The target is a DUF3848 domain-containing protein from Oscillospiraceae.

Target sequence: MLVKAEVVKKADELNRIAAKLLPLPEGLTQAEQLLYKSLCIVYREFRAGQIDKKQALDEKKELYRAYINGAYALDLWQTYGEYAKVFQKCQYEIHHDGCEVCKRLNDILCGMGRGKANETH

Starting antibody Fv, with the heavy chain (HC) and light chain (LC) each numbered sequentially: VH: QITLKESGPTLVKPTQTLTLTCTFSGFSLNTFLSAESWIRQPPGKALEWLASIDSGNDKYYNPSLKSRLTVTKDTSKNQVVLTMTNMDPVDTATYYCARVESITIAYWGQGTLVTVSS VL: DIQMTQSPSSLSTSVGDRVTITCRASQDVNTFLAWYQQKPGKAPKLLIYDIDNLKSGVASRFSGSGSGTDFTFTISSLQPEDVATYFCQQSKYVPWTFGQGTKLEIK

Co-folded model of the target and the binder:
């Protein structure tokens, strides 16, 4: 996957505010609040001399990777919810190889680690 | 035993369309948090990212080349295809396919040299 | 587009020497910085991701450091098999961009 621009911009904003130990911004999602609070802990520990610059960087890298991976997973879950609604409609009204929504949903579901060994039999 | 193999023409005339295929083995194209990418390297020059397609079927293009590029994948054949229109001698380069794990280019194909000349 | 500028463009040194290559991004790339090794006639190989994380199977003599816009790649003790061109790469923004490379040779 590639990092979505809006996810990167939000993470940068939260990091900049956390580096100044400013109050928790309003309007954050639960994932964004967790990232912000966790970054504040890293910056406080660094300023207090409890961790050095490399340790602080290592912790920040883990937080960024976790946040980015979580944002991608949430996007896929929201996409699944929308496709599941349309998929239910496809089951009731029509079914054939030409349904683009069902094809896209099947492509996504097959990509979630099933591998070639799960071919039809 | 993860492998990536580029295939396609090695010589293309100016204005023609280049079609390159990358065939993957040892893993699935639809693995979570993955993408497949095309990167080129003109002789003696820096690598240039061209296009990517991720496990959610989102497509990403280098803005400077976007009007000339199309990336698609066929999960049944374990293949990713790059199409680049209106080839020019400046497009002479080694073309690599690559596998991205999360946001890191983890595996590269051997590359295929494409020469654009009359 | 984010420009990645490497220094030096080429370097010739002796086996056992410490090698240092720098990479500067035209904008903050946060932690999304990788280093690749490319031997003549071969594809690039990932050495380091996220500034200083060694890829599994990569020798411990390779290391990275830096933050934001300024990054450093180090070989603690140069070995004969390290003759290659080295590239930095940012993955924060599309288009992904690479440094122009540093050609490393042995005297």
């Amino acid at each position: 996957m590639l990092v979505k621009a809006e996810v990167v911009k939000k993470a940068d904003e939260l990091n900049r505010i956390a580096a100044k130990l400013l109050p928790l911004p309003e309007g954050l999602t639960q994932a964004e609040q967790l990232l912000y609070k966790s970054l504040c802990i890293v910056y406080r520990e660094f300023r207090a001399g409890q961790i050095d610059k490399k340790q602080a960087l290592d912790e920040k890298k883990e937080l960024y990777r976790a946040y980015i991976n979580g944002a991608y997973a949430l996007d896929l879950w929201q996409t699944y919810g929308e496709y599941a609604k349309v998929f239910q409609k496809c089951q009731y009204e029509i079914h054939h190889d030409g349904c683009e929504v069902c094809k896209r949903l099947n492509d996504i579901l097959c990509g979630m680690g099933r591998g070639k060994a799960n071919e039809t039999h | 035993q993860i492998t990536l193999k580029e295939s396609g023409p090695t010589l293309v005339k100016p204005t023609q369309t280049l079609t390159l295929t990358c065939t993957f083995s040892g893993f699935s194209l639809n693995t979570f948090l993955s993408a497949e990418s095309w990167i080129r390297q003109p002789p003696g020059k820096a690598l240039e990212w061209l296009a990517s397609i991720d496990s959610g079927n989102d497509k990403y293009y280098n803005p400077s080349l976007k009007s000339r590029l199309t990336v698609t994948k066929d999960t049944s054949k374990n293949q990713v295809v790059l199409t680049m229109t209106n080839m020019d001698p400046v497009d002479t380069a080694t073309y690599y396919c690559a596998r991205v794990e999360s946001i890191t280019i983890a595996y590269w194909g051997q590359g295929t040299l494409v020469t654009v000349s009359s | 587009d984010i420009q990645m500028t490497q220094s030096p463009s080429s370097l010739s040194t002796s086996v056992g020497d410490r090698v240092t290559i720098t990479c500067r991004a035209s904008q903050d790339v946060n932690t999304f910085l990788a280093w690749y090794q490319q031997k003549p006639g071969k594809a690039p190989k990932l050495l380091i991701y996220d500034i200083d994380n060694l890829k599994s199977g990569v020798a411990s003599r390779f290391s990275g450091s830096g933050s934001g816009t300024d990054f450093t790649f180090t070989i603690s003790s140069l070995q004969p098999e390290d003759v290659a061109t080295y590239f930095c790469q940012q993955s924060k923004y599309v288009p992904w961009t690479f440094g122009q490379g540093t050609k490393l040779e042995i005297k």

Every structure and change in binding described here is a computational prediction, not a laboratory observation.

Is HC G56N, in CDR-H2, an upgrade over the starting design, whose pose is too uncertain to show what the glycine touches? Yes, it is a predicted upgrade and becomes the running best. The asparagine rests against target Y72 and L76 and hydrogen-bonds to T79, while its backbone bonds to Y72. A small, neutral amide probably helps anchor the loop to this helix.

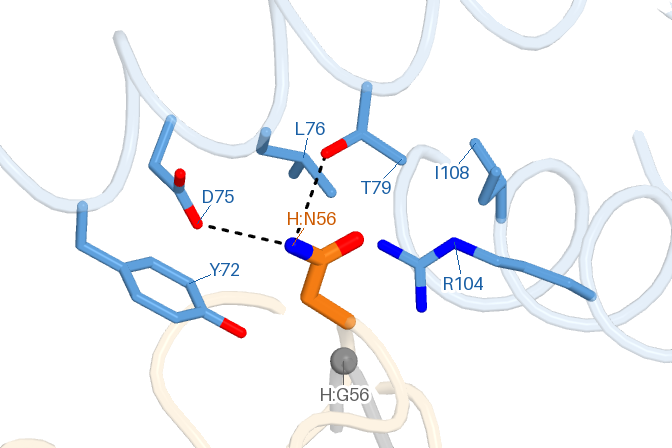
HC G56N near target Y72, L76 and T79, with the old residue gray, the new one orange and the target blue. Dashes in these pictures mark polar contacts in a single prediction; a bond that most other predictions lack is treated as absent in the text.

In CDR-H3, HC S102 hydrogen-bonds to target R65 and N69 and pairs backbones with M1. How would you characterise the effect of HC S102V? Very unfavourable: predicted binding suffers badly, so serine stays. The variant cannot be placed reliably on the target. Losing the hydroxyl at a polar spot is a plausible cause.

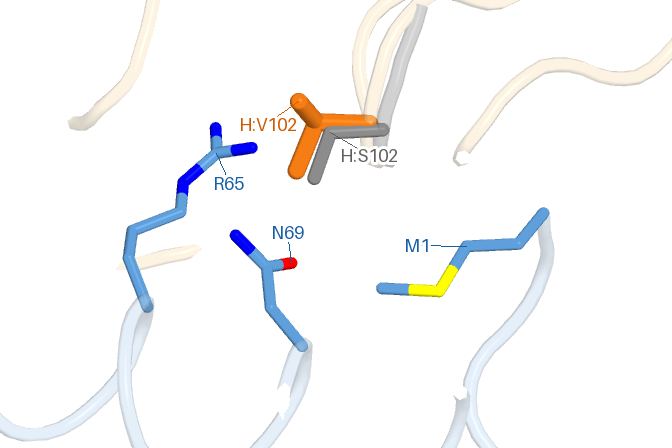
HC S102V, laid onto the earlier pose beside target M1, R65 and N69.

Next door, HC I103 lies against target M1 and R65. Should HC I103Y go into the affinity-maturation round? Yes; it is expected to boost binding and is carried forward. In a shifted pose, the tyrosine touches target M1, L2, V3 and I68 and hydrogen-bonds to N69. Its broad ring and polar tip seem to outweigh losses elsewhere, including the bonds from HC S102 to target M1 and R65.

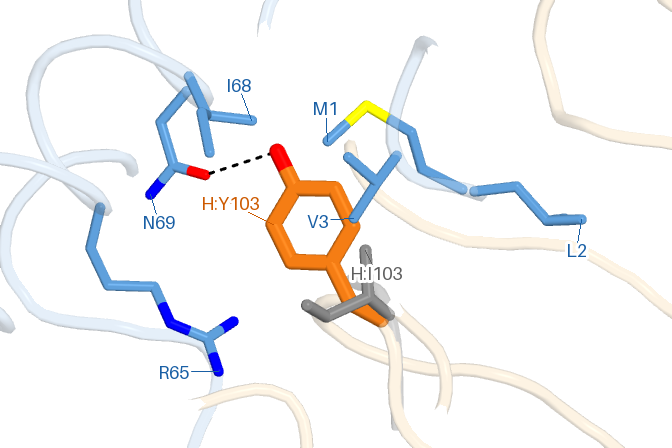
HC I103Y among target M1, L2, V3, I68 and N69, with the old binder laid onto the new pose.

LC S56, in CDR-L2, has no lasting contact with the target. Would LC S56Y make the binder better? Probably not; the prediction looks worse, and the edit is dropped. The pose shifts, but tyrosine finds no steady partner either, so the contacts do not explain the decline.

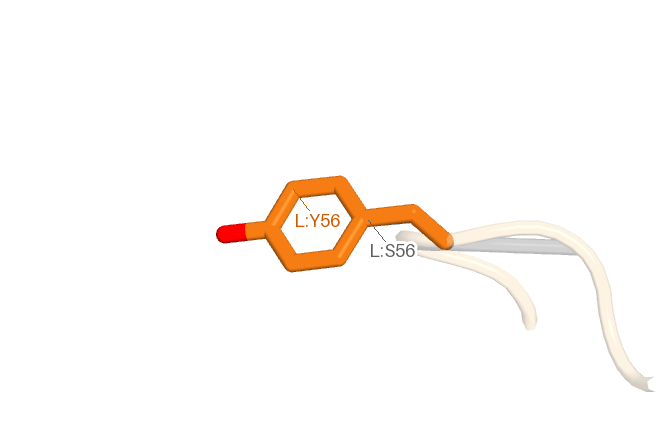
LC S56Y, with the old binder laid onto the new pose and no target residue close enough to draw.

In CDR-L1, LC N30 hydrogen-bonds to target D12 and leans on Y64. Is LC N30F an upgrade over the running best? Yes, the model rates it an upgrade, and it is kept. The pose moves, and phenylalanine trades the hydrogen bond for packing against target L57, K60, K61 and Y64. Lysines have long hydrocarbon stems, which may make this patch a good seat for a phenyl ring.

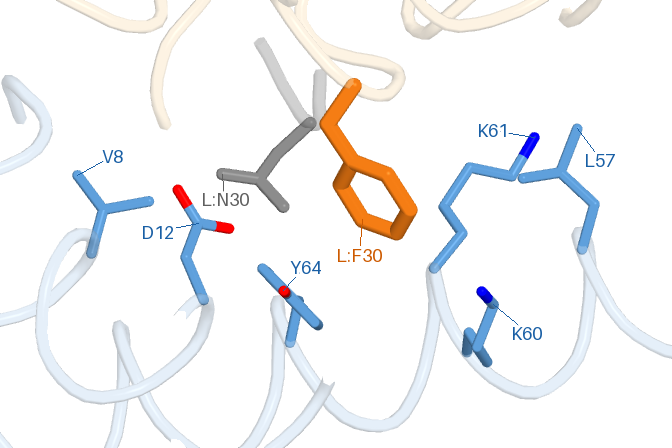
LC N30F with target D12, L57, K60, K61 and Y64.

With LC F30 now against those residues, what does LC F30L do to binding? The computed effect is strongly unfavourable, and phenylalanine remains. Leucine reaches only target Y64, while LC T31 and LC S67 lose touch with target L57. Hydrophobicity alone appears insufficient without the ring's reach and flat face.

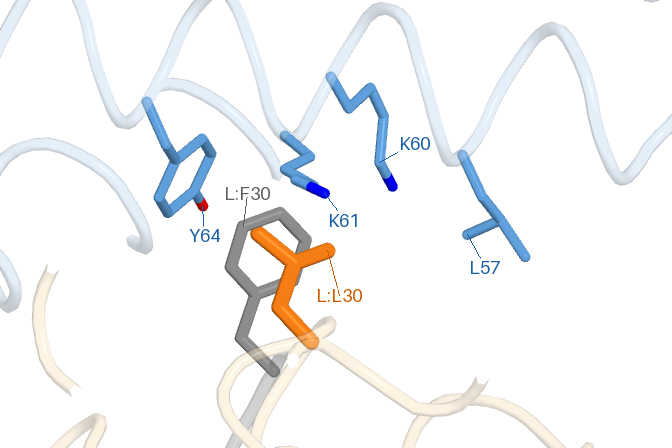
LC F30L beside target L57, K60, K61 and Y64.

LC T31 in CDR-L1 touches target L57 and K61, while LC Y93 in CDR-L3 touches target V8 and K9. Should LC T31F and LC Y93W go into affinity maturation together? Yes; the pair boosts predicted binding, and both join the running best. The pose adjusts, with LC F31 against target K61 and Y64, and LC W93 across target A5, V8 and K9. HC F32 and HC T75 also gain hydrogen bonds to target G111 and D107, respectively. Added aromatic surface may help, but this step cannot separate the two edits.

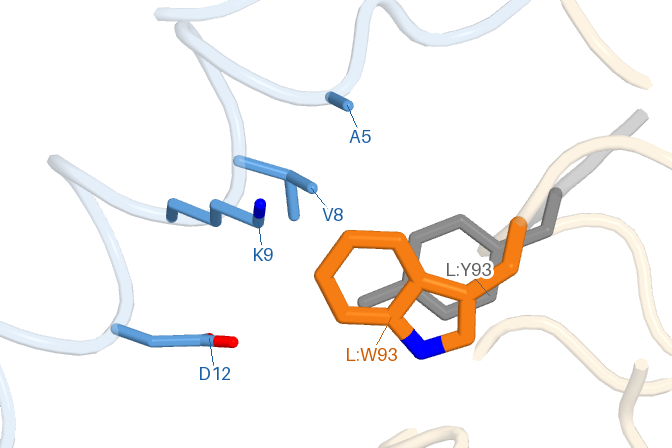
LC Y93W with target A5, V8, K9 and D12.

HC E101, in CDR-H3, only grazes target N118. Would HC E101Q improve the binder? Probably not; it looks worse in the model and is set aside. Glutamine holds no steady contact, and backbone bonds from HC F32 to target G111 and from HC S34 to target M1 disappear. The charge may support the loops indirectly, though its own contacts offer little explanation.

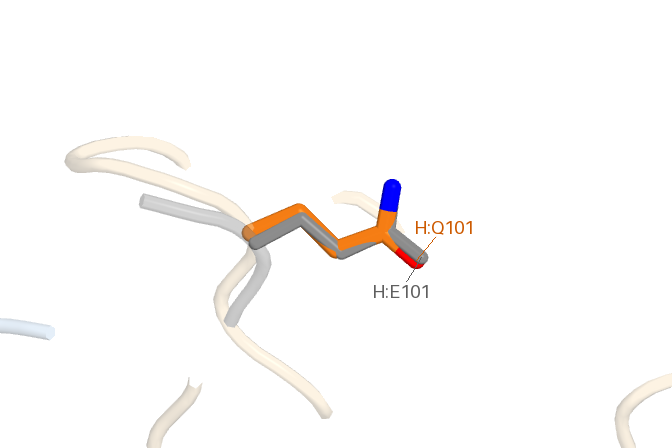
HC E101Q, with the old binder laid onto the new pose and no target residue within drawing range.

LC F30 currently sits against target L57, K60 and Y64. Is LC F30W an upgrade? No, it is a steep predicted downgrade, so phenylalanine stays. Tryptophan leaves target L57 and K60, lies against V8, A11, D12, Y64 and I68, and hydrogen-bonds to D12. Heavy-chain contacts around target M1 also rearrange. The larger ring probably does not fit phenylalanine's seat, and touching more residues does not compensate.

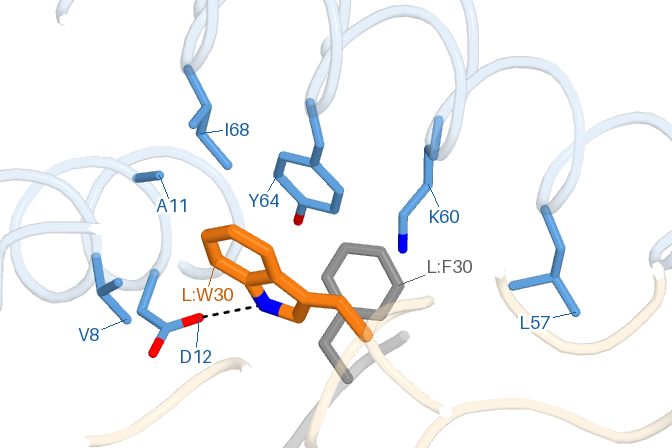
LC F30W among target V8, A11, D12, L57, K60, Y64 and I68.

HC N56 nestles against target Y72 and L76, hydrogen-bonds to T79, and bonds through its backbone to Y72 and R104. How would you describe the effect of HC N56D? Highly unfavourable: modelled binding falls sharply, and asparagine is retained. The pose shifts, leaving aspartate just brushing target M1. The two side chains are similar in size, so the likely problem is the added charge or the lost hydrogen-bond donor.

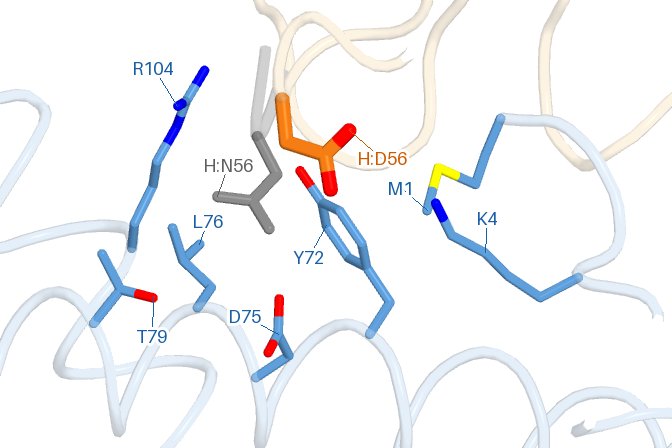
HC N56D with target M1, Y72, D75, L76, T79 and R104.

In the same loop, HC D54 rests on target Y72. Does HC D54E belong in the affinity-maturation round? No; it is predicted to undermine binding and is left out. Glutamate instead touches target M1 and bonds to the backbone of L2, while HC S34 loses its backbone bond to target M1. The extra length may disturb the fit around the target's N-terminus.

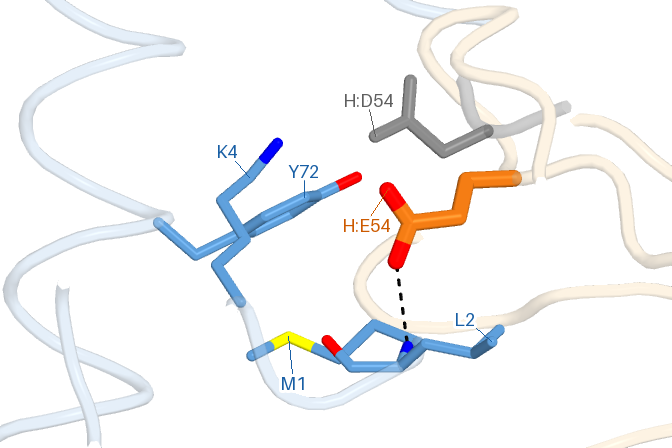
HC D54E near target M1, L2, K4 and Y72.

LC N53, in CDR-L2, hydrogen-bonds to target K61 and R65. Would LC N53Q make a better binder? Probably not; computed binding is weaker, and the running best stands. Glutamine loses both bonds and only skims target K61. The amide is the same, so the longer chain presumably carries it out of position.

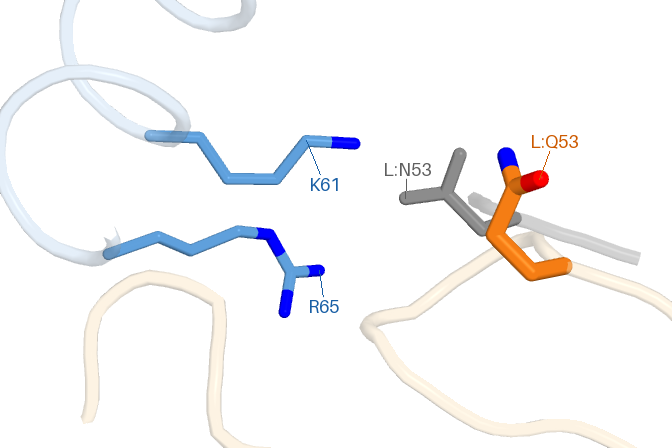
LC N53Q beside target K61 and R65.

Its neighbour LC D52 forms salt bridges with target K54 and K61, close to the negatively charged D58. Is LC D52E an upgrade over the running best? No, it is a predicted downgrade and is not kept. Glutamate retains the bridge to target K54 and stays near D58, but loses the bridge to K61. The shorter acid seems better placed to engage both lysines.

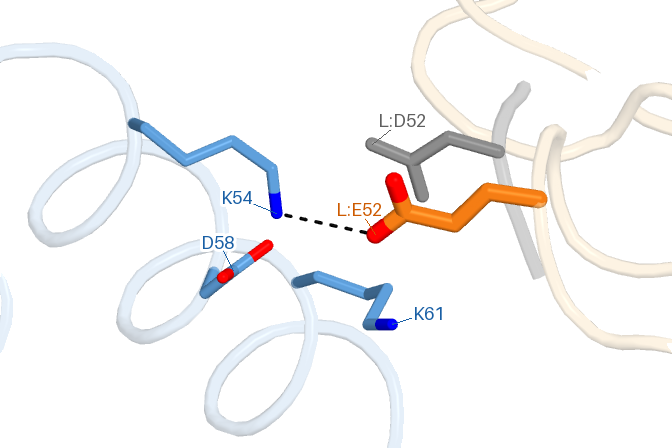
LC D52E with target K54, D58 and K61.

In the running best, HC S102 meets the target only through a backbone-to-backbone bond with M1. What effect does HC S102T have? A neutral one: predicted binding is about the same, and serine stays. Threonine makes the same bond. It resembles valine in shape but keeps a hydroxyl, which suggests that polarity matters more here than branching, although valine was tried in an earlier design.

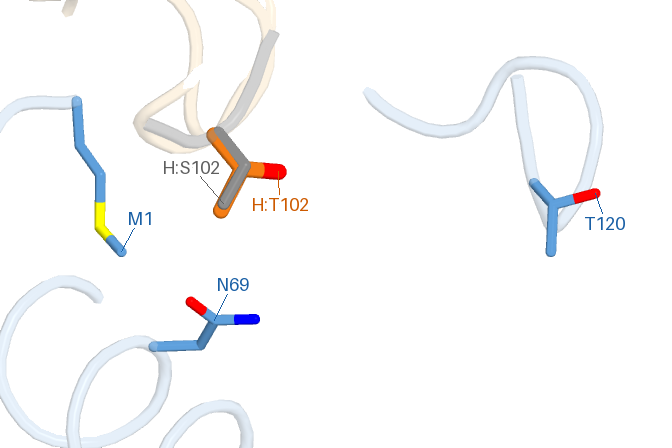
HC S102T near target M1, N69 and T120.

LC F32, in CDR-L1, sits among target V3, V8, Y64 and I68. Should LC F32V go into affinity maturation? No; it is expected to undermine binding severely, and phenylalanine is kept. No dependable pose emerges, so the new contacts are unknown. Valine is probably too small to span this hydrophobic cluster.

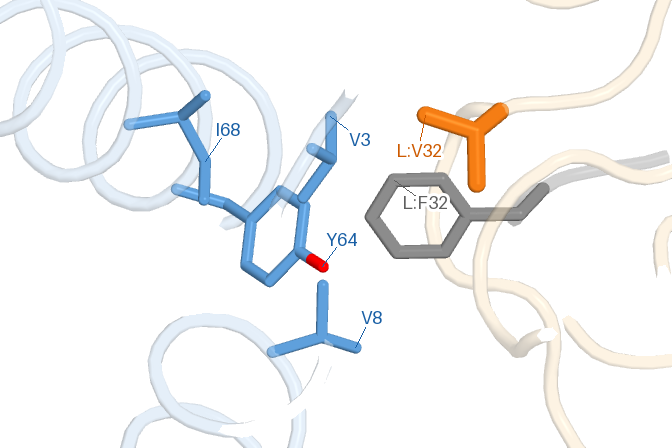
LC F32V with target V3, V8, Y64 and I68.

The best design overall carries HC G56N, HC I103Y, LC N30F, LC T31F and LC Y93W. It has a confidently modelled interface and is predicted to bind far better than the start.

Final sequence: VH: QITLKESGPTLVKPTQTLTLTCTFSGFSLNTFLSAESWIRQPPGKALEWLASIDSNNDKYYNPSLKSRLTVTKDTSKNQVVLTMTNMDPVDTATYYCARVESYTIAYWGQGTLVTVSS VL: DIQMTQSPSSLSTSVGDRVTITCRASQDVFFFLAWYQQKPGKAPKLLIYDIDNLKSGVASRFSGSGSGTDFTFTISSLQPEDVATYFCQQSKWVPWTFGQGTKLEIK

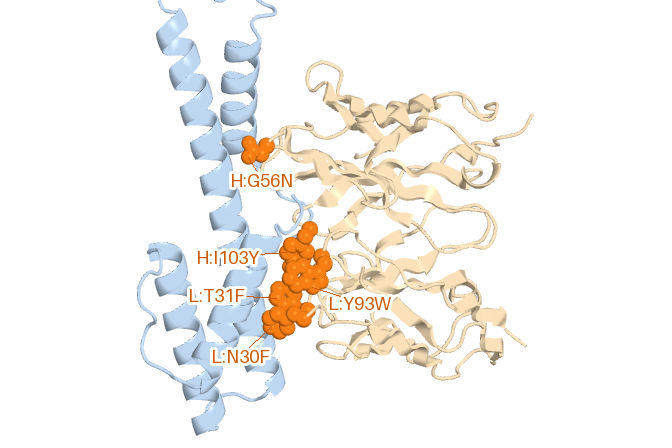
The whole final complex, with the target pale blue, the binder pale orange and side chains that differ from the start as orange spheres.

Against this target, the predictions favour aromatic side chains over the N-terminal residues and the helix bearing Y64. Phenylalanine suits LC 30 and LC 32, and tyrosine suits HC 103. LC F31 and LC W93 are supported as a pair. The polar sites favour short side chains: asparagine at HC 56 for target Y72, L76 and T79, aspartate at HC 54 beside target Y72, and LC D52 and LC N53 for the basic patch of target K54, K61 and R65. HC 102, beside target M1, appears to want a small residue with a hydroxyl.

The predictions argue against lengthening HC 54, LC 52 or LC 53, putting an acid at HC 56 or valine at HC 102, shrinking LC F32, or making LC F30 either smaller or larger. They also favour leaving HC E101 and LC S56 alone, even though both have little or no contact with the target.